The target in these notes is a DUF6894 domain-containing protein from Methylobacteriaceae; DUF marks a domain of unknown function. The binder is a nanobody, a single antibody domain that meets its target mainly through three loops, CDR1 to CDR3. Structure and binding effect alike were computed here; nothing was measured in a laboratory. Residues are numbered sequentially along each chain as shown.

Target sequence: MPRYFFDVEDGVRTVDEVGTELEGPQAAALEAIKTMLEIGRFEAVIKNERRLNVLVRNEQGSPIYRTEMLIGAIWFIDEGHGAGSNL

Starting nanobody sequence: QVQLQESGGGLVQAGGSLRLSCAASGRTEPPISLGWFRQAPGKEREFVAAVLVASGRTYNADSVKGRFTISRDNAKNTVSLQMNSLKPEDTAVYYCAANDYFSTEPSEYTYWGQGTQVTVSS

In silico complex, binder last:
């Protein structure tokens, strides 16, 4: 089975040097989405912005698929921010 | 079905090192999460470390951070736990576990190995 490499970026870039054997490029794309969503789920924090992406490379080192998750959030109450803002 | 087999447990002196291995078999699709839990006498099973199989992203319990390293091996469906700077409080049965999503809660894991004993003497 072909081997695919899943590089993760979430403020720090982590290169996958081991890889995973999968049936083909569509299976690799699905695995990229799944692993991105698992990282996002488990490492969830309360922030106004978060960005996470996964890049899939083939055995030749060529990018074949990229998936990205962006979260934008706001507070409607004054929670999670320090005491009031300036005037 | 996924079958998990641990190896590498034993007796070691404090400050020493051990390497545990876990081989997964039985299905062709890799699990989403592979990891290690441990259970000391009289205590509940607790999370040690896990890896997301597709990316190699790792998570460690605070009690072992900097001392234990989980890694994927090039051998198909095998993960290893390198345990350095071992302390008597690391004495426990260590279990390999697999699941279709990542969690630090043992109750959420579907597949378990038989366990391997690690004993750290002073």
């Amino acid at each position: 089975m072909p081997r695919y490499f899943f590089d993760v970026e979430d403020g720090v870039r982590t290169v996958d040097e081991v890889g995973t054997e999968l049936e083909g490029p569509q299976a690799a794309a699905l695995e990229a989405i799944k692993t991105m969503l698992e990282i996002g789920r488990f490492e969830a924090v309360i922030k106004n912005e978060r960005r996470l992406n996964v890049l899939v490379r083939n055995e030749q080192g060529s990018p074949i698929y990229r998936t990205e998750m962006l979260i934008g959030a706001i507070w409607f109450i004054d929670e999670g921010h320090g005491a009031g803002s300036n005037l | 079905q996924v079958q998990l087999q641990e190896s590498g447990g034993g007796l070691v002196q404090a400050g020493g090192s051990l390497r545990l291995s876990c081989a997964a078999s039985g299905r062709t699709e890799p699990p989403i999460s592979l990891g290690w839990f441990r259970q000391a006498p009289g205590k509940e099973r607790e999370f040690v470390a896990a890896v997301l199989v597709a990316s190699g992203r790792t998570y460690n319990a605070d009690s072992v951070k900097g001392r234990f390293t989980i890694s994927r091996d090039n051998a198909k469906n095998t993960v290893s736990l390198q345990m350095n700077s071992l302390k008597p409080e690391d004495t426990a049965v260590y279990y390999c576990a697999a699941n279709d999503y990542f969690s630090t809660e043992p109750s959420e894991y579907t597949y378990w190995g038989q366990g391997t004993q690690v004993t750290v003497s002073s």

The site centres on a target helix. Glu31, Lys34, Thr35, Glu38, Ile39, Arg41, Phe42 and Glu43 line it, so greasy patches at Ile39 and Phe42 sit among many charges. Beside the helix lie strand residues Phe6, Val8 and Arg50, and loop residues including Asp10, Asp16, Val18 and Thr20. In the starting model, the binder's CDR2 covered much of this surface, CDR3 reached Phe42, and framework Arg72 formed a salt bridge with target Asp16. Each variant below was compared with the running best, and replaced it only if predicted to bind better.

The first substitution was F102Y, in CDR3. Phe102 packed against target Phe42, while its backbone hydrogen-bonded to Glu38 and Arg41. Predicted affinity fell sharply, and the running best was kept. The model settled on no reliable pose, so Tyr102's contacts are unknown. Perhaps the added hydroxyl was unwelcome beside the aromatic Phe42.

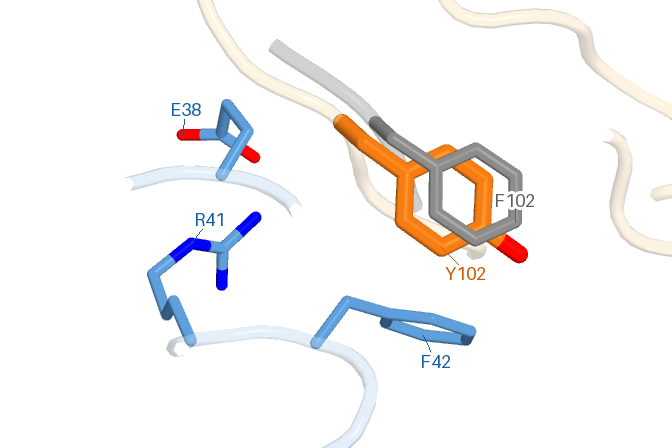
F102Y, with the old side chain in gray, the new one in orange, and target residues Glu38, Arg41 and Phe42 in blue. Dashes in these pictures mark polar contacts in a single prediction; the text follows the consensus of the predictions, so the two can differ.

Next came L52H, in CDR2. Leu52 lay against target Glu38 and Ile39, a largely greasy contact at the helix. The substitution was predicted to be harmful, and Leu52 stayed. The pose for His52 was too uncertain to read; a likely reason is that the more polar ring was a poorer partner for Ile39.

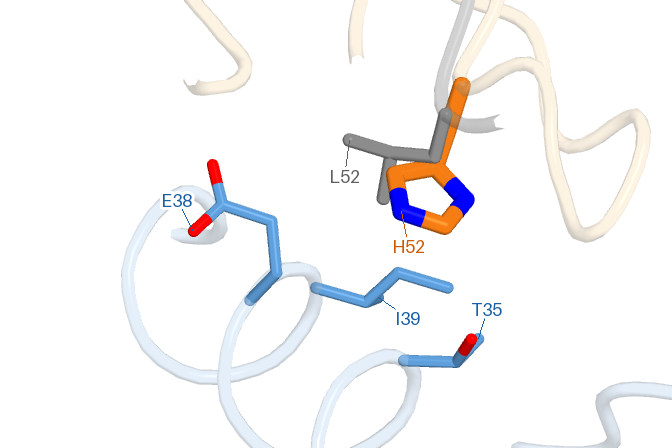
L52H beside target residues Thr35, Glu38 and Ile39.

The third variant carried Y101Q, in CDR3 next to Phe102. Tyr101 made only slight contact with target Glu38 and Arg41. Predicted affinity rose, and Gln101 entered the running best. In the model it rested against Arg41. A smaller, polar side chain may simply have suited this charged edge better than a bulky aromatic one.

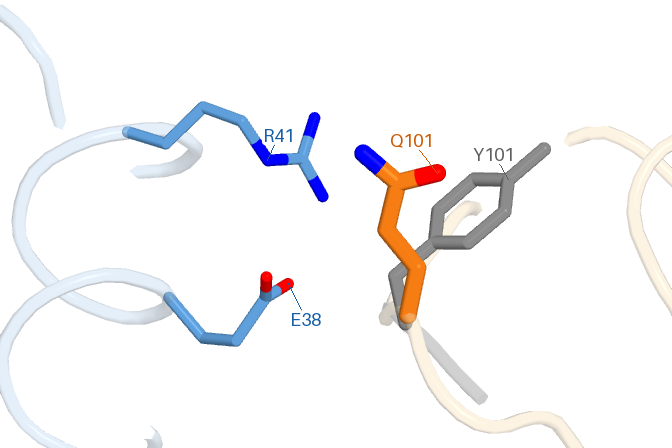
Y101Q beside target residues Glu38 and Arg41.

R57Y changed a central CDR2 residue. Arg57 formed salt bridges with target Asp10 and Glu43 and also packed on Ile39. Predicted affinity was lower, and the arginine was retained. Tyr57 kept the Ile39 contact and hydrogen-bonded to Glu43, but nothing replaced the salt bridge to Asp10. Losing a positive charge between two acids probably mattered, although contacts also shifted elsewhere in CDR1 and CDR2.

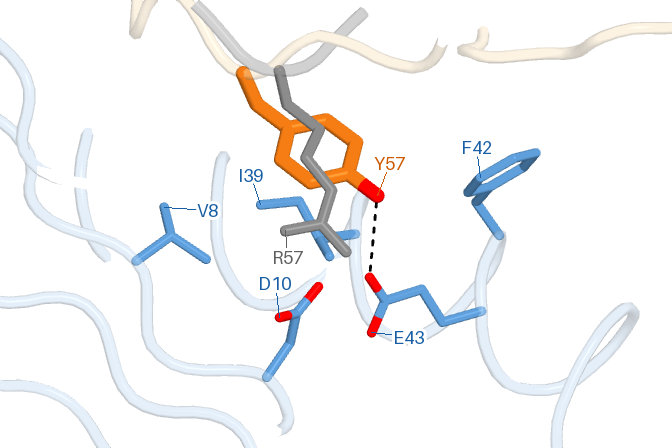
R57Y among target residues Val8, Asp10, Ile39, Phe42 and Glu43.

The same arginine, with the same two acids and Ile39 around it, was then replaced by phenylalanine: R57F. This was predicted to diminish binding greatly, so Arg57 remained. No trustworthy pose emerged. Phenylalanine has neither the charge of arginine nor the hydroxyl of tyrosine, which plausibly left the acids without a partner.

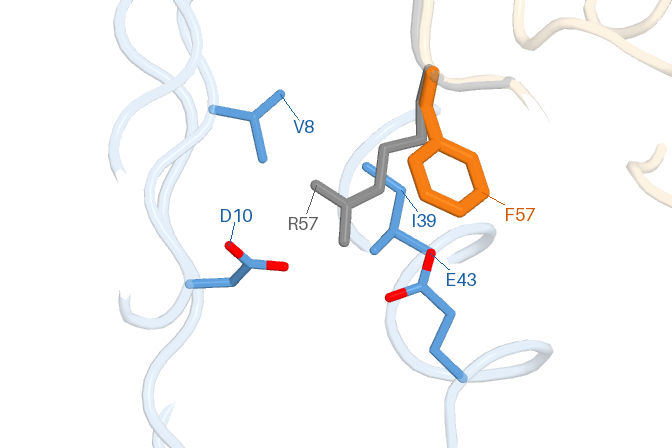
R57F laid onto the earlier design's pose, near target residues Val8, Asp10, Ile39 and Glu43.

L52E returned to the CDR2 leucine, which in the running best packed on target Ile39, with Glu38 nearby. Predicted affinity dropped by a large margin, and the variant was set aside. The model could not place Glu52 with confidence. A negative charge close to Glu38 and the greasy Ile39 would be expected to fit badly.

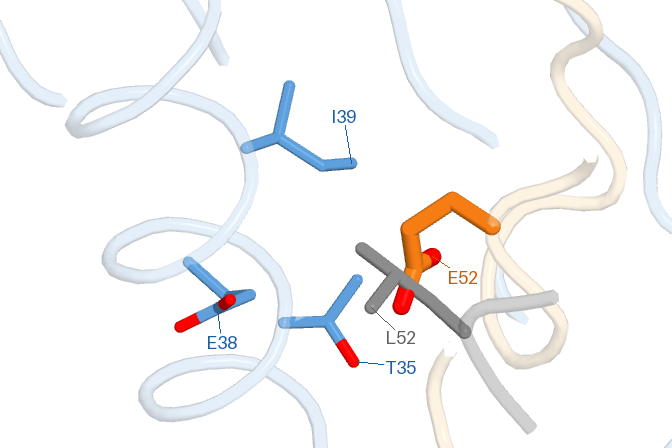
L52E beside target residues Thr35, Glu38 and Ile39.

Y59F removed a single hydroxyl from CDR2. Tyr59 packed against target Phe42 and Glu43 and hydrogen-bonded to Glu43. The substitution was predicted to be severely harmful, and the tyrosine stayed in place. The pose was unreliable, but phenylalanine cannot make that side-chain hydrogen bond, and its loss is the likeliest reason.

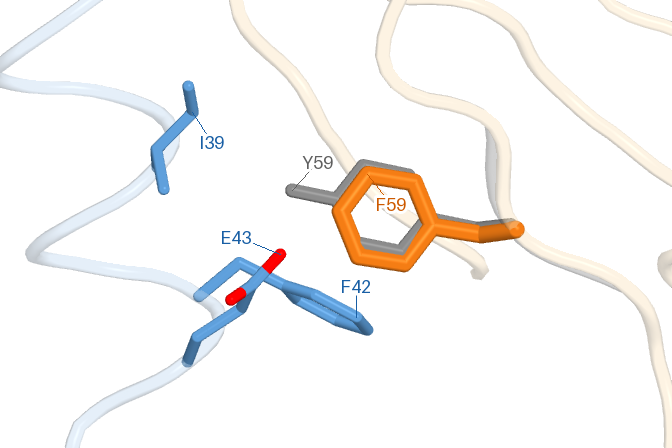
Y59F laid onto the earlier design's pose, near target residues Ile39, Phe42 and Glu43.

The next variant combined two substitutions, Y59L in CDR2 and T104M in CDR3. Tyr59 had the contacts just described, and Thr104 also packed on target Phe42. Together they were predicted to weaken binding greatly, and neither was adopted. Leu59 and Met104 both still touched Phe42, but the hydrogen bond to Glu43 was gone, as was one from the backbone of Val53 to Thr20. Lost polar contacts may explain the fall, though the pair cannot be separated.

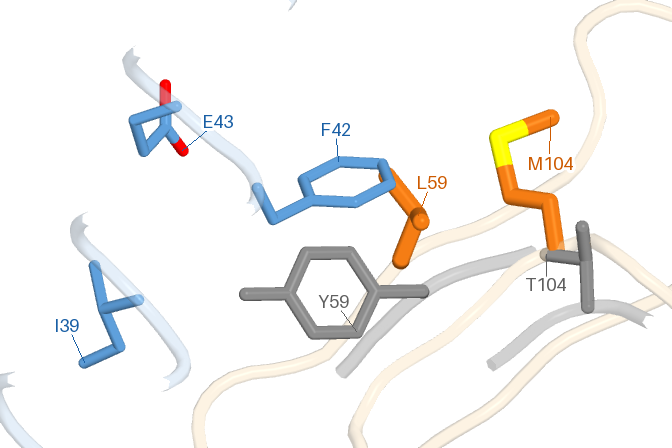
Y59L and T104M near target residues Ile39, Phe42 and Glu43.

I32V trimmed one carbon from a CDR1 side chain. Ile32 packed on target Lys34 and Glu38, covering the carbon-rich parts of these charged residues. Predicted affinity was lower, and Ile32 was kept. Val32 made only a faint contact with Glu38, so the shorter side chain probably covered too little surface.

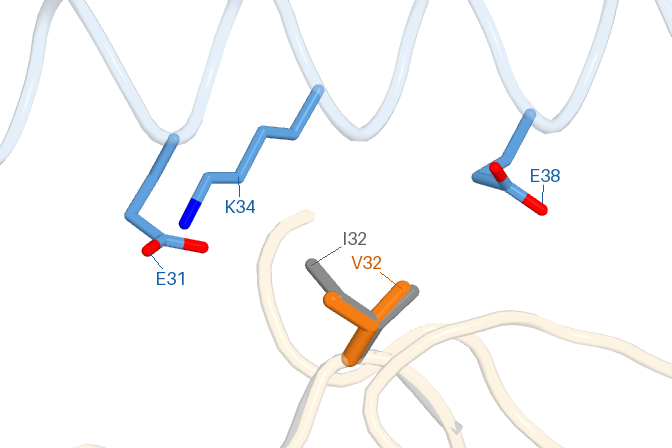
I32V beside target residues Glu31, Lys34 and Glu38.

S55E placed an acid in CDR2. Ser55 made light contact with target Phe6, Val8, Asp16 and Thr35. The outcome was a large predicted loss of affinity, and the serine stayed. Glu55 actually packed more closely on Phe6, Val8 and Thr35, so contact alone does not account for the result. A negative charge near greasy residues and Asp16 is a plausible cause.

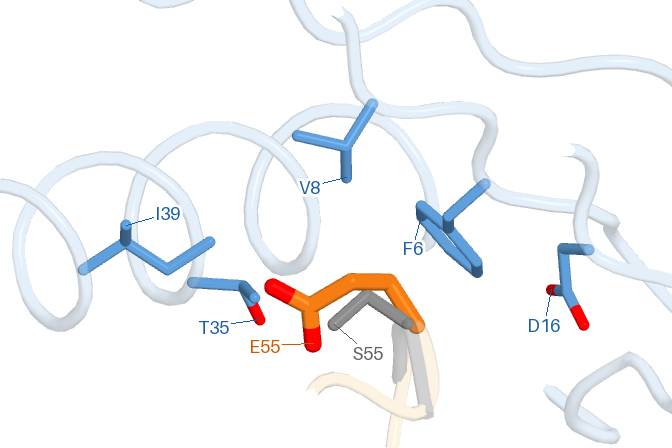
S55E among target residues Phe6, Val8, Asp16, Thr35 and Ile39.

A54K altered the neighbouring CDR2 position. Ala54 was a small side chain packed against target Phe6 and Glu31. One might guess that lysine would pair with Glu31, or that it would sit poorly by Phe6. The substitution was predicted to be strongly harmful, and Ala54 remained. With no dependable pose, the contacts cannot settle the cause; a charge beside Phe6 may have been costly.

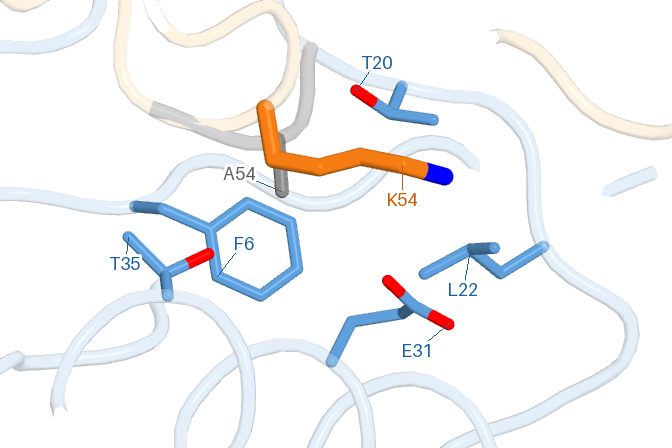
A54K among target residues Phe6, Thr20, Leu22, Glu31 and Thr35.

S55N tested a larger but uncharged side chain where Ser55 lightly touched target Phe6, Val8, Asp16 and Thr35. Predicted affinity went down, and the serine was retained. Asn55 gained a hydrogen bond to the backbone of Phe6 and packed on Val8, while framework Asn74 gained one to Thr20. The backbone hydrogen bond from Val53 to Thr20 disappeared. Perhaps the extra size disturbed the loop, but these mixed contacts do not clearly explain the loss.

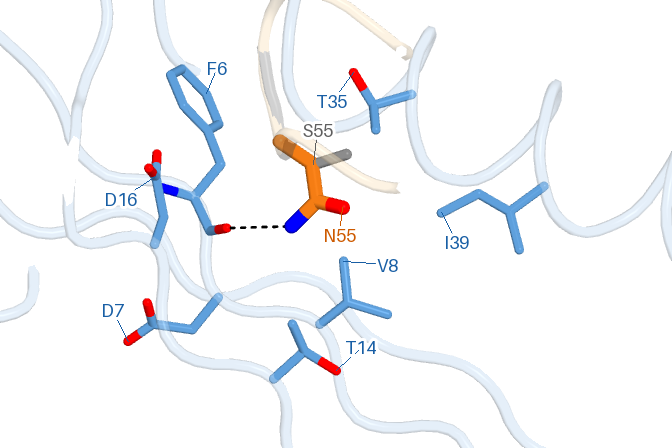
S55N near target residues Phe6, Asp7, Val8, Thr14, Asp16, Thr35 and Ile39.

T28R lay in CDR1, at the margin of the interface, where Thr28 made slight contact with target Met1 and Glu23. On charge alone, arginine might seem well matched to Glu23. Even so, predicted affinity was far lower, and Thr28 stayed. The modelled pose was not dependable, and nothing in the contacts explains the size of the drop.

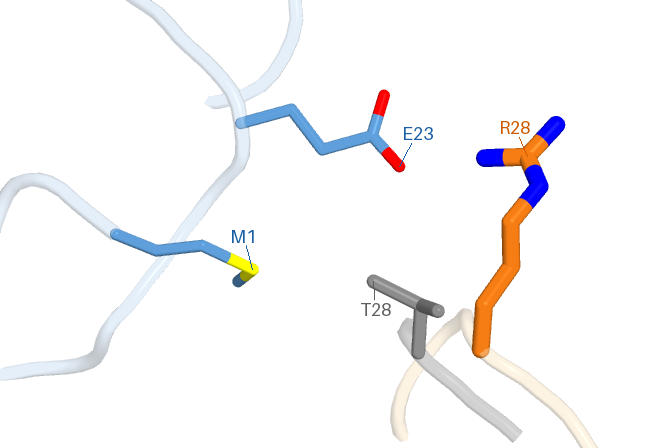
T28R beside target residues Met1 and Glu23.

Another double variant joined R57G in CDR2 to F102M in CDR3. Arg57 held salt bridges to target Asp10 and Glu43 and packed on Ile39; Phe102 packed on Phe42, with its backbone bonded to Glu38 and Arg41. The pair was predicted to be very harmful, and the running best did not change. Neither new residue could be placed reliably. Glycine has no side chain to replace arginine's charge, a likely contributor, but the share due to Met102 is unknown.

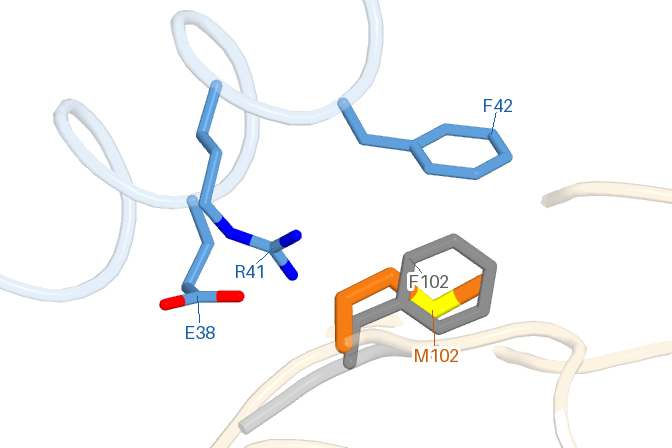
F102M laid onto the earlier design's pose, near target residues Glu38, Arg41 and Phe42.

Q101S and F102V then changed adjacent CDR3 residues together. Gln101 packed on target Arg41, and Phe102 had the contacts given above. Predicted affinity rose, and both substitutions were carried forward. Ser101 made only slight contact with Glu38 and Arg41. Val102 kept both backbone hydrogen bonds and packed on Glu38 as well as Phe42. A compact greasy side chain seems able to serve here, though the gain cannot be assigned to either change.

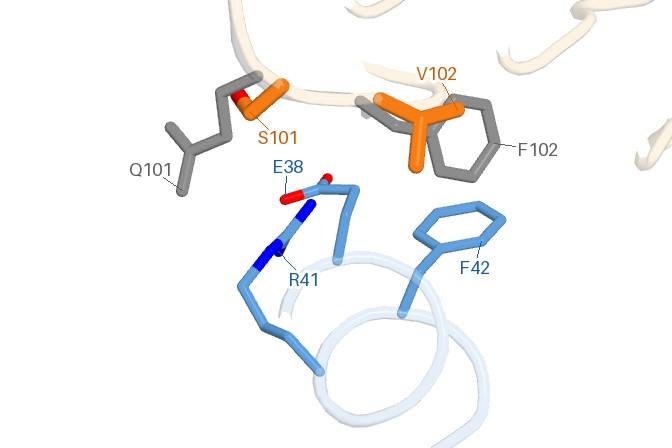
Q101S and F102V beside target residues Glu38, Arg41 and Phe42.

A54I enlarged the CDR2 alanine that packed on target Phe6 and Glu31. This substitution was predicted to boost binding, and it joined the running best. Ile54 touched Phe6, Thr20, Glu31 and Thr35, and neighbouring Ser55 gained a hydrogen bond to Thr35. Backbone hydrogen bonds from Val53 to Thr20 and from Asn74 to Arg3 were lost. Broader greasy cover probably outweighed them.

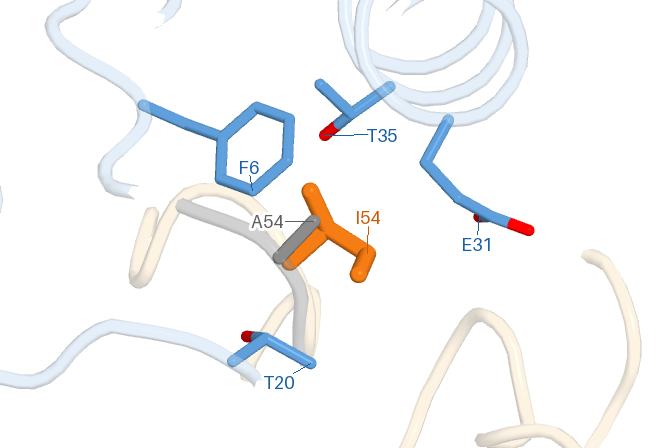
A54I among target residues Phe6, Thr20, Glu31 and Thr35.

R57K kept the positive charge in CDR2 but changed its shape. Arg57 bridged target Asp10 and Glu43 and packed on Ile39, despite lying close to the like-charged Arg50. Predicted affinity fell steeply, and the arginine was kept. Lys57 held only the salt bridge to Asp10, and Ser55 lost its hydrogen bond to Thr35. Charge alone was apparently not enough; arginine's larger head group could serve both acids.

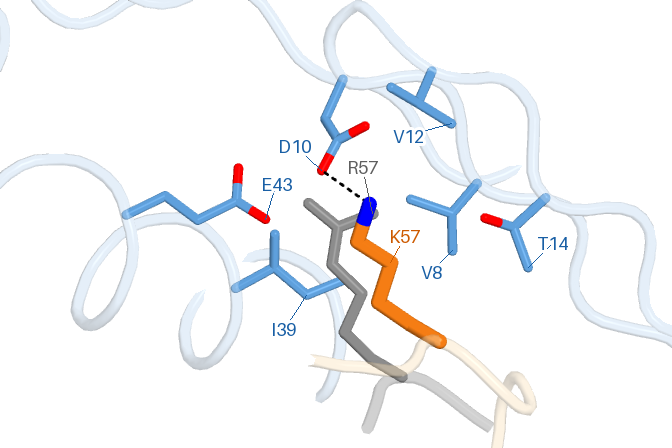
R57K among target residues Val8, Asp10, Val12, Thr14, Ile39 and Glu43.

L52V shortened the CDR2 leucine that packed on target Glu38 and Ile39. It was predicted to be highly damaging, and Leu52 stayed. Val52 only grazed Thr35 and Ile39, and Ser55 lost its contacts with Thr35. The smaller side chain probably left the greasy patch poorly covered.

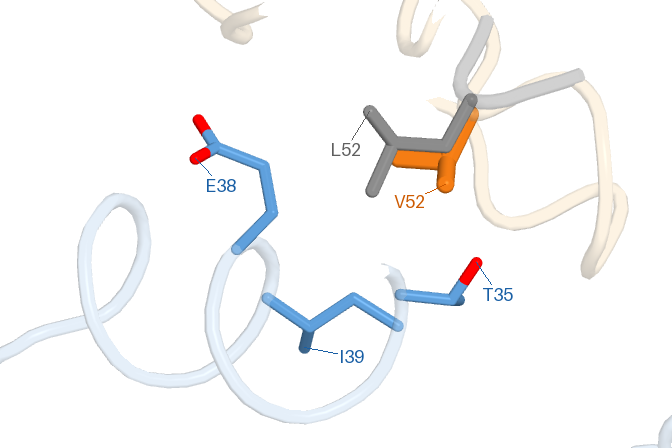
L52V beside target residues Thr35, Glu38 and Ile39.

L52M offered a longer, flexible greasy side chain at that same spot against Glu38 and Ile39. Predicted affinity was lower again, and the leucine was retained. Met52 kept both contacts, but Ser55 once more lost its hydrogen bond to Thr35. That loss may have contributed; the direct contacts of residue 52 do not explain the result.

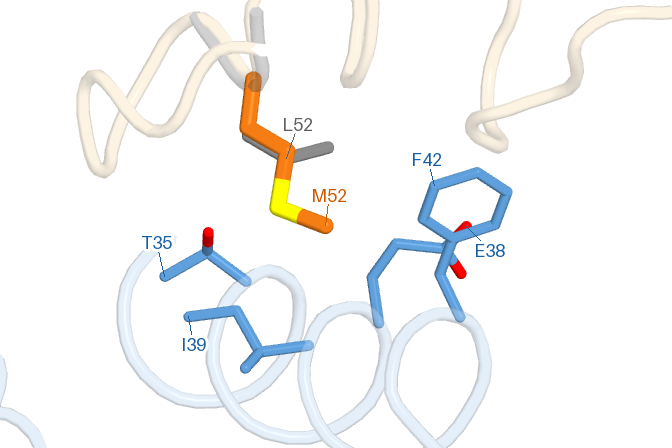
L52M near target residues Thr35, Glu38, Ile39 and Phe42.

The overall best was therefore the variant carrying A54I, Y101S and F102V relative to the start. Its predicted affinity was far higher than that of the starting design, and its interface was modelled with confidence.

Final nanobody sequence: QVQLQESGGGLVQAGGSLRLSCAASGRTEPPISLGWFRQAPGKEREFVAAVLVISGRTYNADSVKGRFTISRDNAKNTVSLQMNSLKPEDTAVYYCAANDSVSTEPSEYTYWGQGTQVTVSS

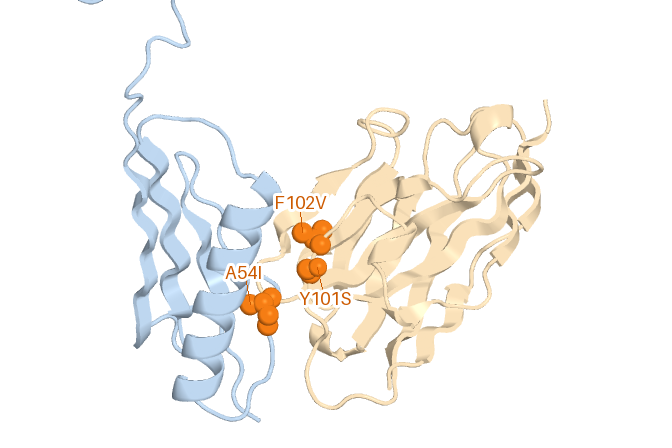
The whole final complex, with the target in pale blue, the binder in pale orange, and the side chains that differ from the start as orange spheres.

What, then, does this target want from a binder? The predictions favor a CDR2 that combines greasy cover with precisely placed polar groups. At position 57 they favor arginine, which reaches both Asp10 and Glu43; tyrosine, phenylalanine and lysine all did worse. At position 59 they favor tyrosine, which covers Phe42 and hydrogen-bonds to Glu43; losing only the hydroxyl was predicted to be very costly.

Position 52 calls for leucine against Ile39 and Glu38. Polar, acidic, shorter and more flexible replacements were all predicted to be worse. Position 54 favors a medium-sized greasy side chain such as isoleucine beside Phe6, and not lysine. Position 55 favors small, polar serine, with glutamate a particularly poor choice near Asp16. In CDR1, isoleucine at 32 was preferred to valine, and arginine at 28 is best avoided, though the reason is unclear.

CDR3 lessons carry more doubt. At 101, replacing tyrosine with glutamine helped in the predictions, and serine was acceptable alongside F102V. At 102, valine worked in that pair, whereas tyrosine fared badly; methionine was tried only together with the loss of Arg57, so it remains unjudged. Thr104 contacts Phe42, but its one replacement came with Y59L, so its own needs are unresolved. Framework Arg72, in a salt bridge with Asp16, and Asn74, hydrogen-bonded to Thr20 and the backbone of Gly19, also support the final model, but neither was varied. Overall, the predictions favor matching the acids with well-placed partners, covering Ile39, Phe42 and Phe6 with fitting greasy side chains, and keeping new negative charge away from this acid-rich surface.